User: Which surface of the target, serine acetyltransferase from Segatella copri, does this nanobody cover?

Target sequence: MGGGKLMYAYHFLKHRRMCLKYGMYIGLNAVGKGFFIVHPGFIRIDSWVHIGENCTVLPMVLFGRAHPIDGTEIFVGDNCYVGTGATILGPIRIGNNVTIAAGAVVTKDVPDNVIVAGVPAKIVKYKI

Starting nanobody: QVQLVESGGGLVQAGGSLRLSCAASGSIDRISFMGWYRQAPGKQREVVATSIDDGQIYYADSVKGRFTISRDNDKNTVDLQMNNLKPEDTADYYCRATAARGNELGDAYWGQGTQVTVSS

Co-folded model of the target and the binder:
């Protein structure tokens, strides 16, 4: 999201139209540059979710909270891939270059350069 | 394992300042996330400010421009400088940190809280 106030307002309105059209919800400024949605579909990324640059999120991913506490901030680093049907429960920090396997339930902070899978998610491989 | 101890709370008049500090101790190799949360009476706990190991800092809209979070990696501390305090800032303030040994998954730890009261 770049440009001045007029360009910001234009992108905001376009963003809302796209979300309504595809049944999605993505909060303003929640995602970094190069954010890629492989298949339009049900995705909810609230404004308390912070996703870095060059991340890919597949359909049916839930960014949520494990407990009814306020401040469910979820931080996802750069160059991450989030598989279909994964659940990420905040407050949580996901590092850079992380792959979250399909259907994983992530409830603990994830260091950089790993693949996590399962319910609850565990490290299954170290990248790089 | 890991303990978080907050300090710096107290009573202050509106427009005043306080500095909260949180120190993490215990068996720690890595702290990825440190932040301040608050809970007013009868309300849910909410995020105030967070500091990420990659240098990112986030503030709740209600405190932007008034509060400053800072982190000291040598002492494993995170501070919250609170300026121009308002009565609506009255709450119990909690430190949260995510800490781990080695390259394992990190767990969240919470402090016991420090009370901030802002009188008009």
């Amino acid at each position: 999201m770049g440009g001045g106030k007029l360009m910001y307002a234009y992108h905001f309105l376009k963003h809302r139209r796209m979300c309504l059209k595809y049944g999605m919800y993505i909060g303003l400024n929640a995602v970094g540059k190069g954010f890629f949605i492989v298949h339009p579909g049900f995705i909810r990324i609230d404004s308390w979710v912070h996703i870095g640059e060059n991340c890919t999120v597949l359909p049916m991913v839930l960014f949520g909270r494990a407990h009814p506490i306020d401040g469910t901030e979820i931080f996802v680093g750069d160059n991450c891939y989030v598989g279909t049907g994964a659940t990420i429960l905040g407050p949580i920090r996901i590092g850079n270059n992380v792959t979250i396997a399909a259907g994983a339930v992530v409830t603990k902070d994830v260091p950089d350069n790993v693949i996590v899978a399962g319910v609850p998610a565990k490290i299954v491989k170290y990248k790089i | 394992q890991v303990q978080l101890v907050e300090s710096g709370g107290g009573l202050v008049q509106a427009g005043g300042s306080l500095r909260l500090s949180c120190a993490a101790s215990g068996s720690i190799d890595r702290i990825s996330f440190m932040g301040w949360y608050r809970q007013a009476p009868g309300k849910q706990r909410e995020v105030v400010a967070t500091s990420i190991d990659d240098g990112q800092i986030y503030y709740a809209d209600s405190v932007k421009g008034r509060f400053t979070i800072s982190r000291d990696n040598d002492k494993n501390t995170v501070d919250l400088q609170m300026n121009n305090l308002k009565p609506e800032d009255t709450a119990d303030y909690y430190c949260r940190a995510t800490a781990a040994r080695g390259n394992e998954l990190g767990d969240a730890y919470w402090g016991q809280g420090t009370q901030v009261t802002v009188s008009s």

Expert: It covers strands and loops toward the target's C-terminal end. The binder's CDR1 and CDR2 gather around target F75 and R93, while CDR3 follows K108 through P111 and reaches I123 and Y126. Numbering is sequential along each chain, with no antibody scheme. All structures and binding effects here are model predictions, not experimental findings.

User: Binder L105, in CDR3, rests against target K108, V110 and I123. True or false: the L105Y variant binds less tightly than the parent sequence.

Expert: True, it is predicted to bind less tightly, so the parent stays. No reliable pose emerges. A tyrosine ring may fit this largely aliphatic patch less well than leucine.

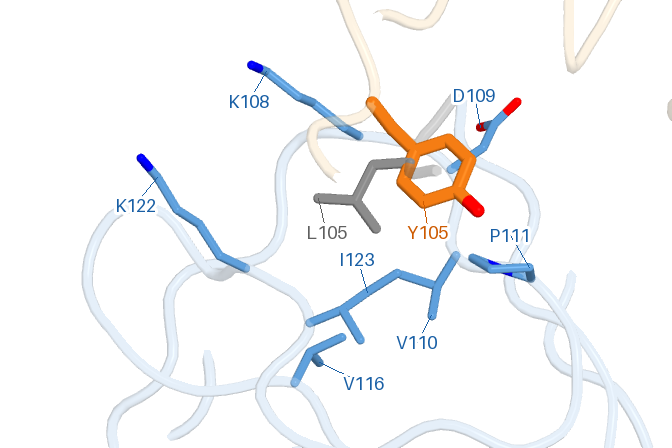
L105Y near target K108, V110 and I123, with the old side chain gray, the new one orange and target residues blue. The close-ups each come from a single predicted structure, whose polar contacts are dashed; the description keeps to bonds found in a majority of the models.

User: In CDR2, binder D54 forms a salt bridge with target R93, and Q56 has no steady contact. Would binding be better or worse after D54S and Q56R?

Expert: Better, by prediction, and this variant becomes the parent sequence. The pose shifts: S54 hydrogen-bonds to target D112, R56 pairs with target D78, and binder Y37 and T50 pick up R93. A less negative loop probably suits those aspartates, though neither mutation can be credited alone.

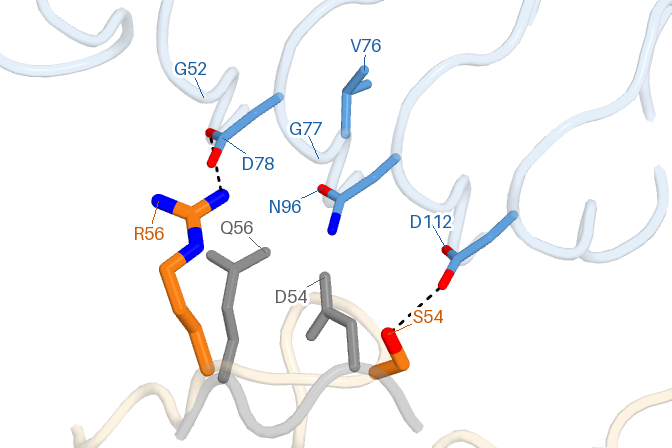
D54S and Q56R near target D78 and D112, with the old binder laid onto the new pose.

User: Binder F33 now touches target R93 and D109, D53 touches G95 and N96, and Y58 touches H50 and F75. Are F33L, D53I and Y58K worth making?

Expert: Probably not; binding is predicted to fall sharply, with no dependable pose. Losing two aromatic rings may remove broad surfaces that lie well against arginine and phenylalanine.

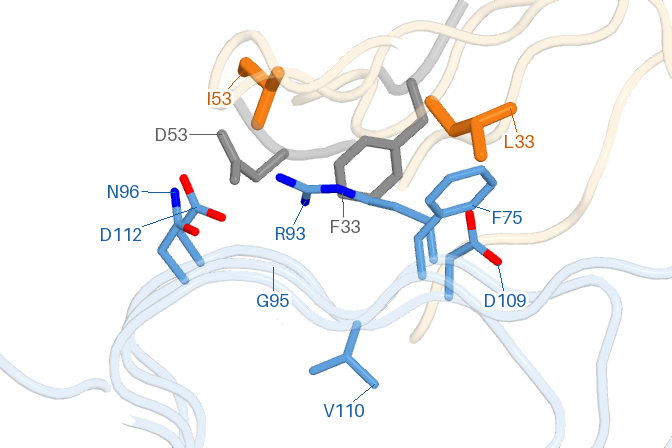
F33L and D53I near target R93, N96 and D109.

User: Binder L105 still meets target K108, V110 and I123. Is L105S likely to hurt the interaction?

Expert: Yes, it likely hurts a great deal, and the binder's placement becomes uncertain. Serine is presumably too small and polar to cover valine and isoleucine.

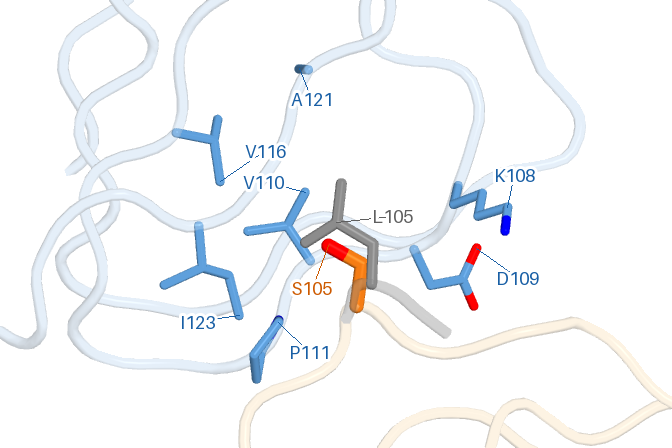
L105S near target K108, V110 and I123.

User: Binder F33 contacts target R93 and D109, D53 contacts G95 and N96, and S54 bonds to D112. If we make F33E, D53S and S54D, do we lose affinity?

Expert: Yes, predicted affinity falls steeply, and no pose is convincing. The new carboxylates could be repelled by target D109 and D112.

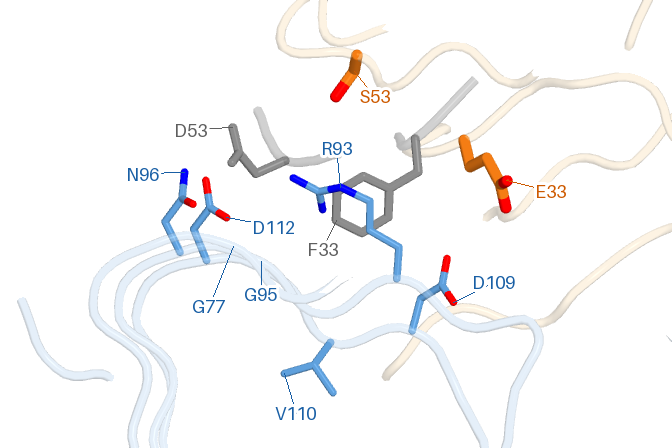
F33E and D53S near target R93, N96 and D109.

User: Binder T98, in CDR3, hydrogen-bonds to target D109, and L105 sits by V110 and I123. True or false: the variant with T98H and L105W binds less tightly than the parent.

Expert: True, far less tightly in the prediction, without a settled pose. Both replacements are bulkier, so either might crowd the target.

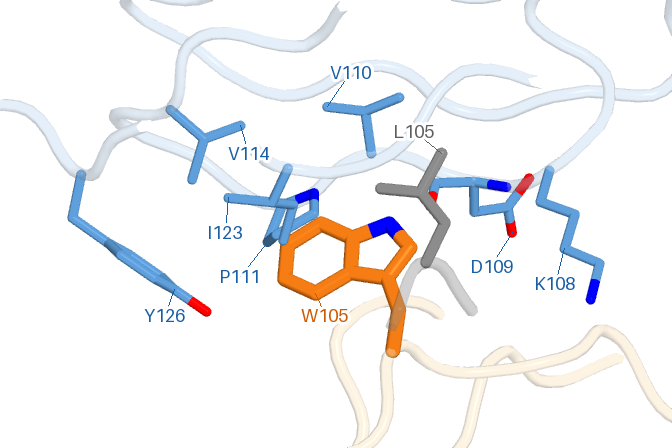
L105W near target V110 and I123, with the variant laid onto the earlier design's pose.

User: Binder Y58 lies against target H50 and F75, and D107 forms a salt bridge with K108. Better or worse after Y58P and D107Y?

Expert: Much worse, apparently, and no position for the binder can be trusted. Proline could distort the binder's strand, while tyrosine cannot replace the charge facing K108.

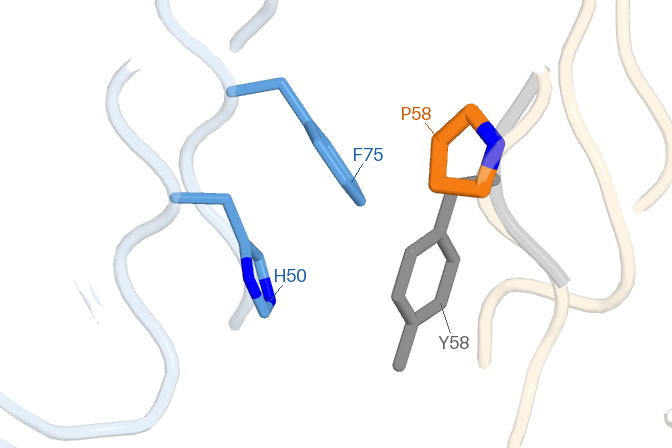
Y58P near target H50 and F75.

User: What about D107M alone, at the binder aspartate paired with target K108? Is it worth it?

Expert: Probably not; a large drop in binding is predicted, with no clear pose. Methionine is uncharged, so this single mutation suggests that the salt bridge matters.

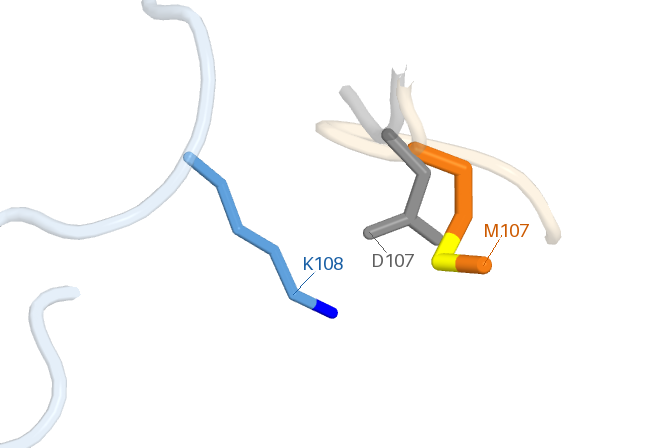
D107M near target K108, with the variant laid onto the earlier design's pose.

User: Is L105K, replacing the binder leucine beside target K108, V110 and I123, likely to hurt?

Expert: Yes, badly, according to the prediction, which leaves the pose unresolved. Lysine would put a positive charge on a greasy patch beside another lysine. With the tyrosine and serine variants, this suggests that both shape and hydrophobicity count here.

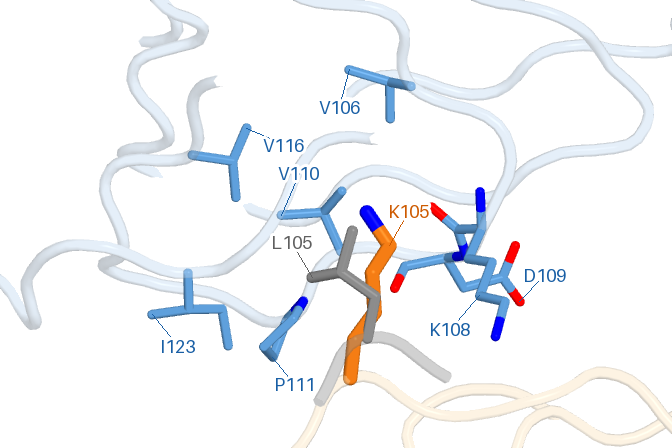
L105K near target K108, V110 and I123, with the variant laid onto the earlier design's pose.

User: Binder F33 meets target R93 and D109, R56 pairs with D78, and Y58 meets H50 and F75. Do we lose affinity with F33I, R56Y and Y58E?

Expert: Yes, computed affinity drops heavily, and no credible complex forms. The variant gives up two aromatic side chains and a salt bridge, any of which could be responsible.

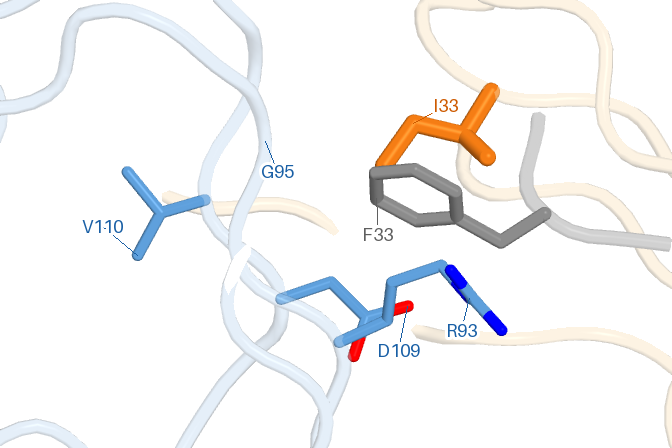
F33I near target R93 and D109.

User: Binder D53 touches target G95 and N96, R56 pairs with D78, and G106 makes a backbone hydrogen bond with D109. True or false: D53S, R56Q and G106A together weaken binding.

Expert: True, predicted binding is far weaker, and the pose is in doubt. Losing arginine's charge near D78 is a plausible cause, but the three effects cannot be separated.

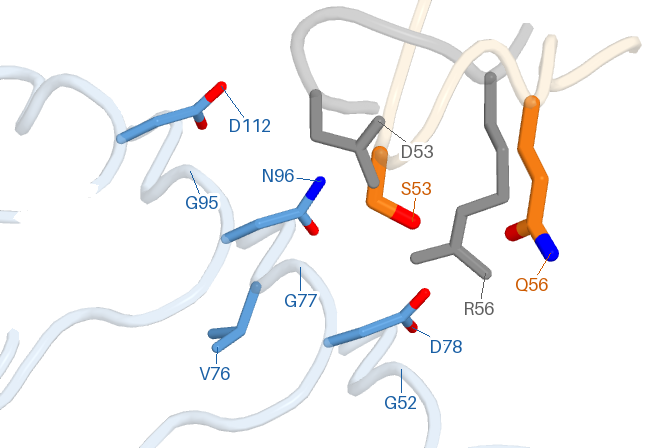
D53S and R56Q near target D78 and N96, with the variant laid onto the earlier design's pose.

User: Binder F33 contacts target R93 and D109, T98 bonds to D109, and D107 pairs with K108. Better or worse after F33W, T98K and D107E?

Expert: Far worse, by prediction, with no reliable arrangement. The ring and the acid survive, but all three side chains grow, perhaps beyond the room available.

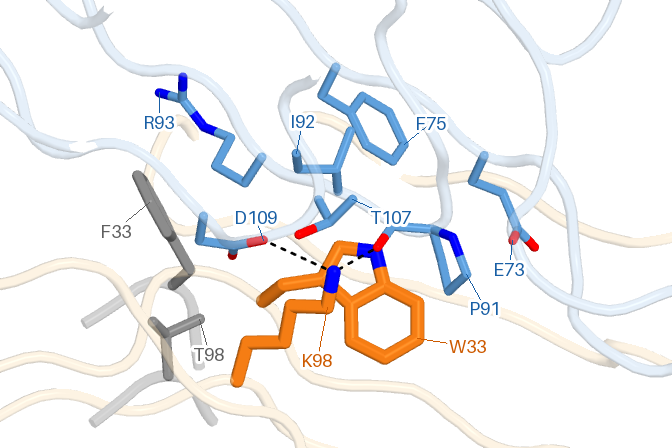
F33W and T98K near target F75, R93 and D109.

User: Binder D53 touches target G95 and N96, and S54 bonds to D112. Binder R96 pairs with target D109 while lying against the like-charged R93. Are D53G, S54F and R96I worth trying?

Expert: Probably not; binding is expected to fall a long way, and the binder finds no convincing position. Any relief from repulsion may be outweighed by losing the polar bonds to both aspartates.

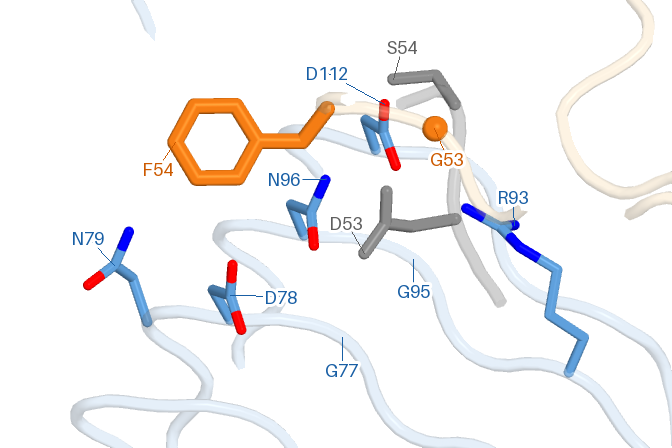
D53G and S54F near target G95, N96 and D112.

User: In the parent, binder I52 touches target F75, while S32 and I57 have no steady contacts. Are S32F, I52A and I57A likely to hurt?

Expert: No, they are predicted to help, and this variant is the new parent sequence. The pose shifts again. F32 lies against target P111, A52 only grazes D112, and A57 still has no steady partner. Binder R30 gains a hydrogen bond to target Y126, and N103 a backbone one with I123, while Y37 loses its bond to R93. Aromatic rings sit well on proline, which may explain the gain, although the alanines could contribute too.

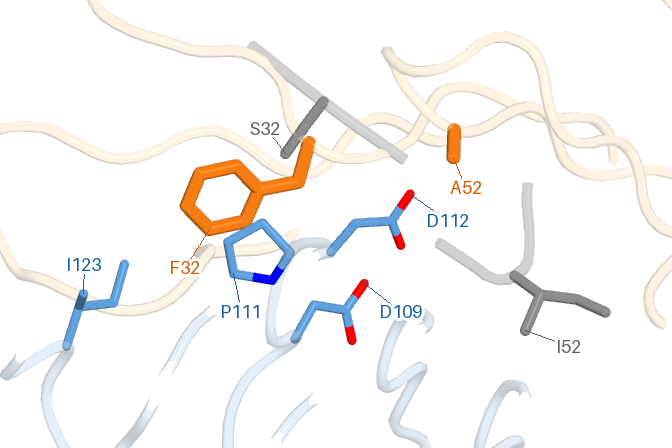
S32F and I52A near target P111 and D112, with the old binder laid onto the new pose.

User: Binder G106, in CDR3, shares a backbone hydrogen bond with target D109. If we make G106L, do we lose affinity?

Expert: No, we gain it in the prediction, and the mutation joins the parent sequence. L106 merely brushes target K108, so its own contacts do not explain the result. Elsewhere, binder F32 extends onto target D109 and V110, and G102's backbone bonds to Y126, while S54 loses its bond to D112. Replacing a flexible glycine may favor a different loop shape.

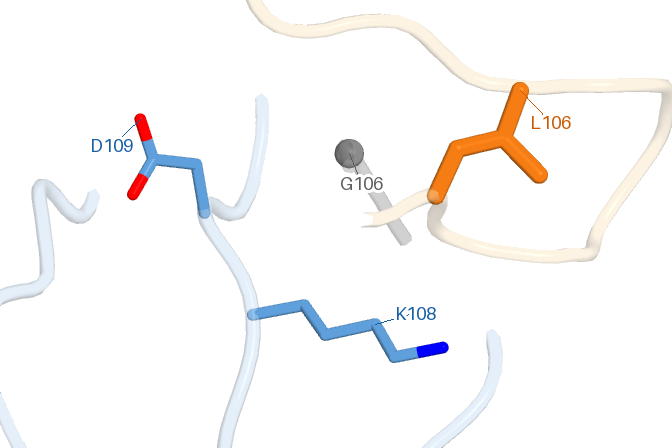
G106L near target K108 and D109.

User: Binder R30 now lightly contacts target P111 and Y126, F33 meets R93 and D109, and R56 touches N96 and pairs with D112. True or false: the variant with R30Y, F33H and R56E binds less tightly than the parent.

Expert: True, much less tightly as modelled, with no trustworthy pose. Reversing the charge at 56 would set an acid against D112, though the other mutations may share the blame.

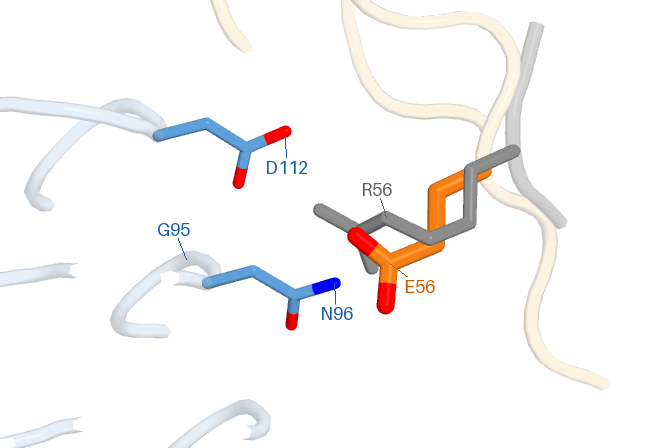
R56E near target N96 and D112, with the variant laid onto the earlier design's pose.

User: And R56N alone, at the binder arginine contacting target N96 and D112: better or worse?

Expert: Far worse, by prediction. N56 just skims target N96, and the salt bridge is gone. Binder F32 also loses target D109 and V110, and Y58 loses R93. Arginine's reach and charge appear to anchor this side of the interface.

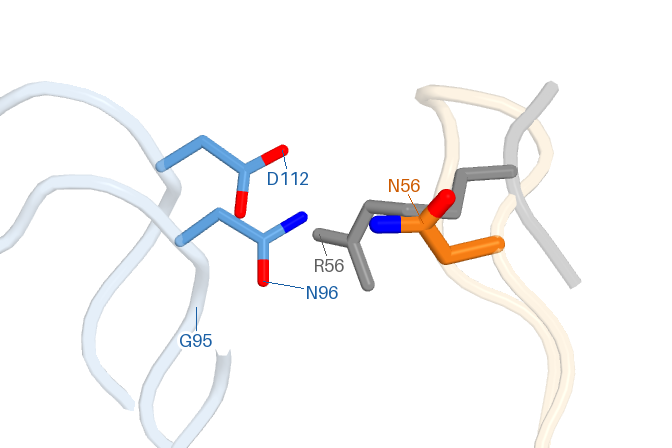
R56N near target N96 and D112.

User: Which design is best overall?

Expert: The one carrying S32F, I52A, D54S, Q56R, I57A and G106L. It is predicted to bind far better than the start, with a confidently modelled interface.

Final sequence: QVQLVESGGGLVQAGGSLRLSCAASGSIDRIFFMGWYRQAPGKQREVVATSADSGRAYYADSVKGRFTISRDNDKNTVDLQMNNLKPEDTADYYCRATAARGNELLDAYWGQGTQVTVSS

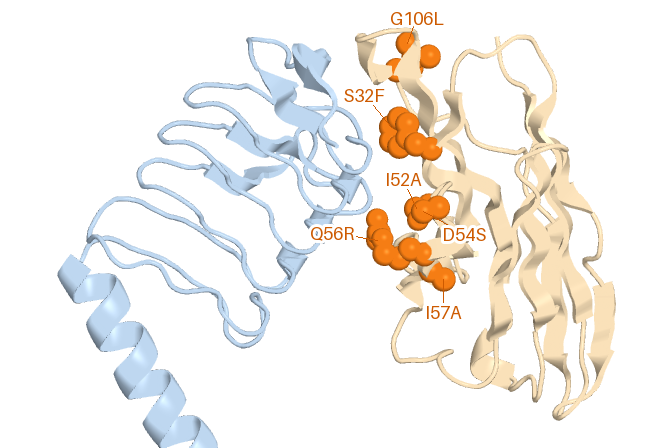
The final complex, with the target pale blue, the binder pale orange and side chains that differ from the start as orange spheres.

User: What does this target want from a binder?

Expert: The predictions favor charged partners around hydrophobic contacts. The clearest evidence, from single mutations, supports binder R56 reaching target D112, D107 pairing with K108, and L105 covering V110 and I123. They also prefer leucine to glycine at binder 106, perhaps for loop shape.

Less directly, they favor aromatics at binder 32, 33 and 58, against target P111, R93 and F75, with binder R96 and a small hydroxyl side chain at 98 meeting target D109. In the final model, binder E104 also pairs with target K122, and the CDR3 backbone bonds to I123 and Y126.

They disfavor neutralizing binder 56 or 107, and putting small polar, positively charged or bulky aromatic side chains at 105.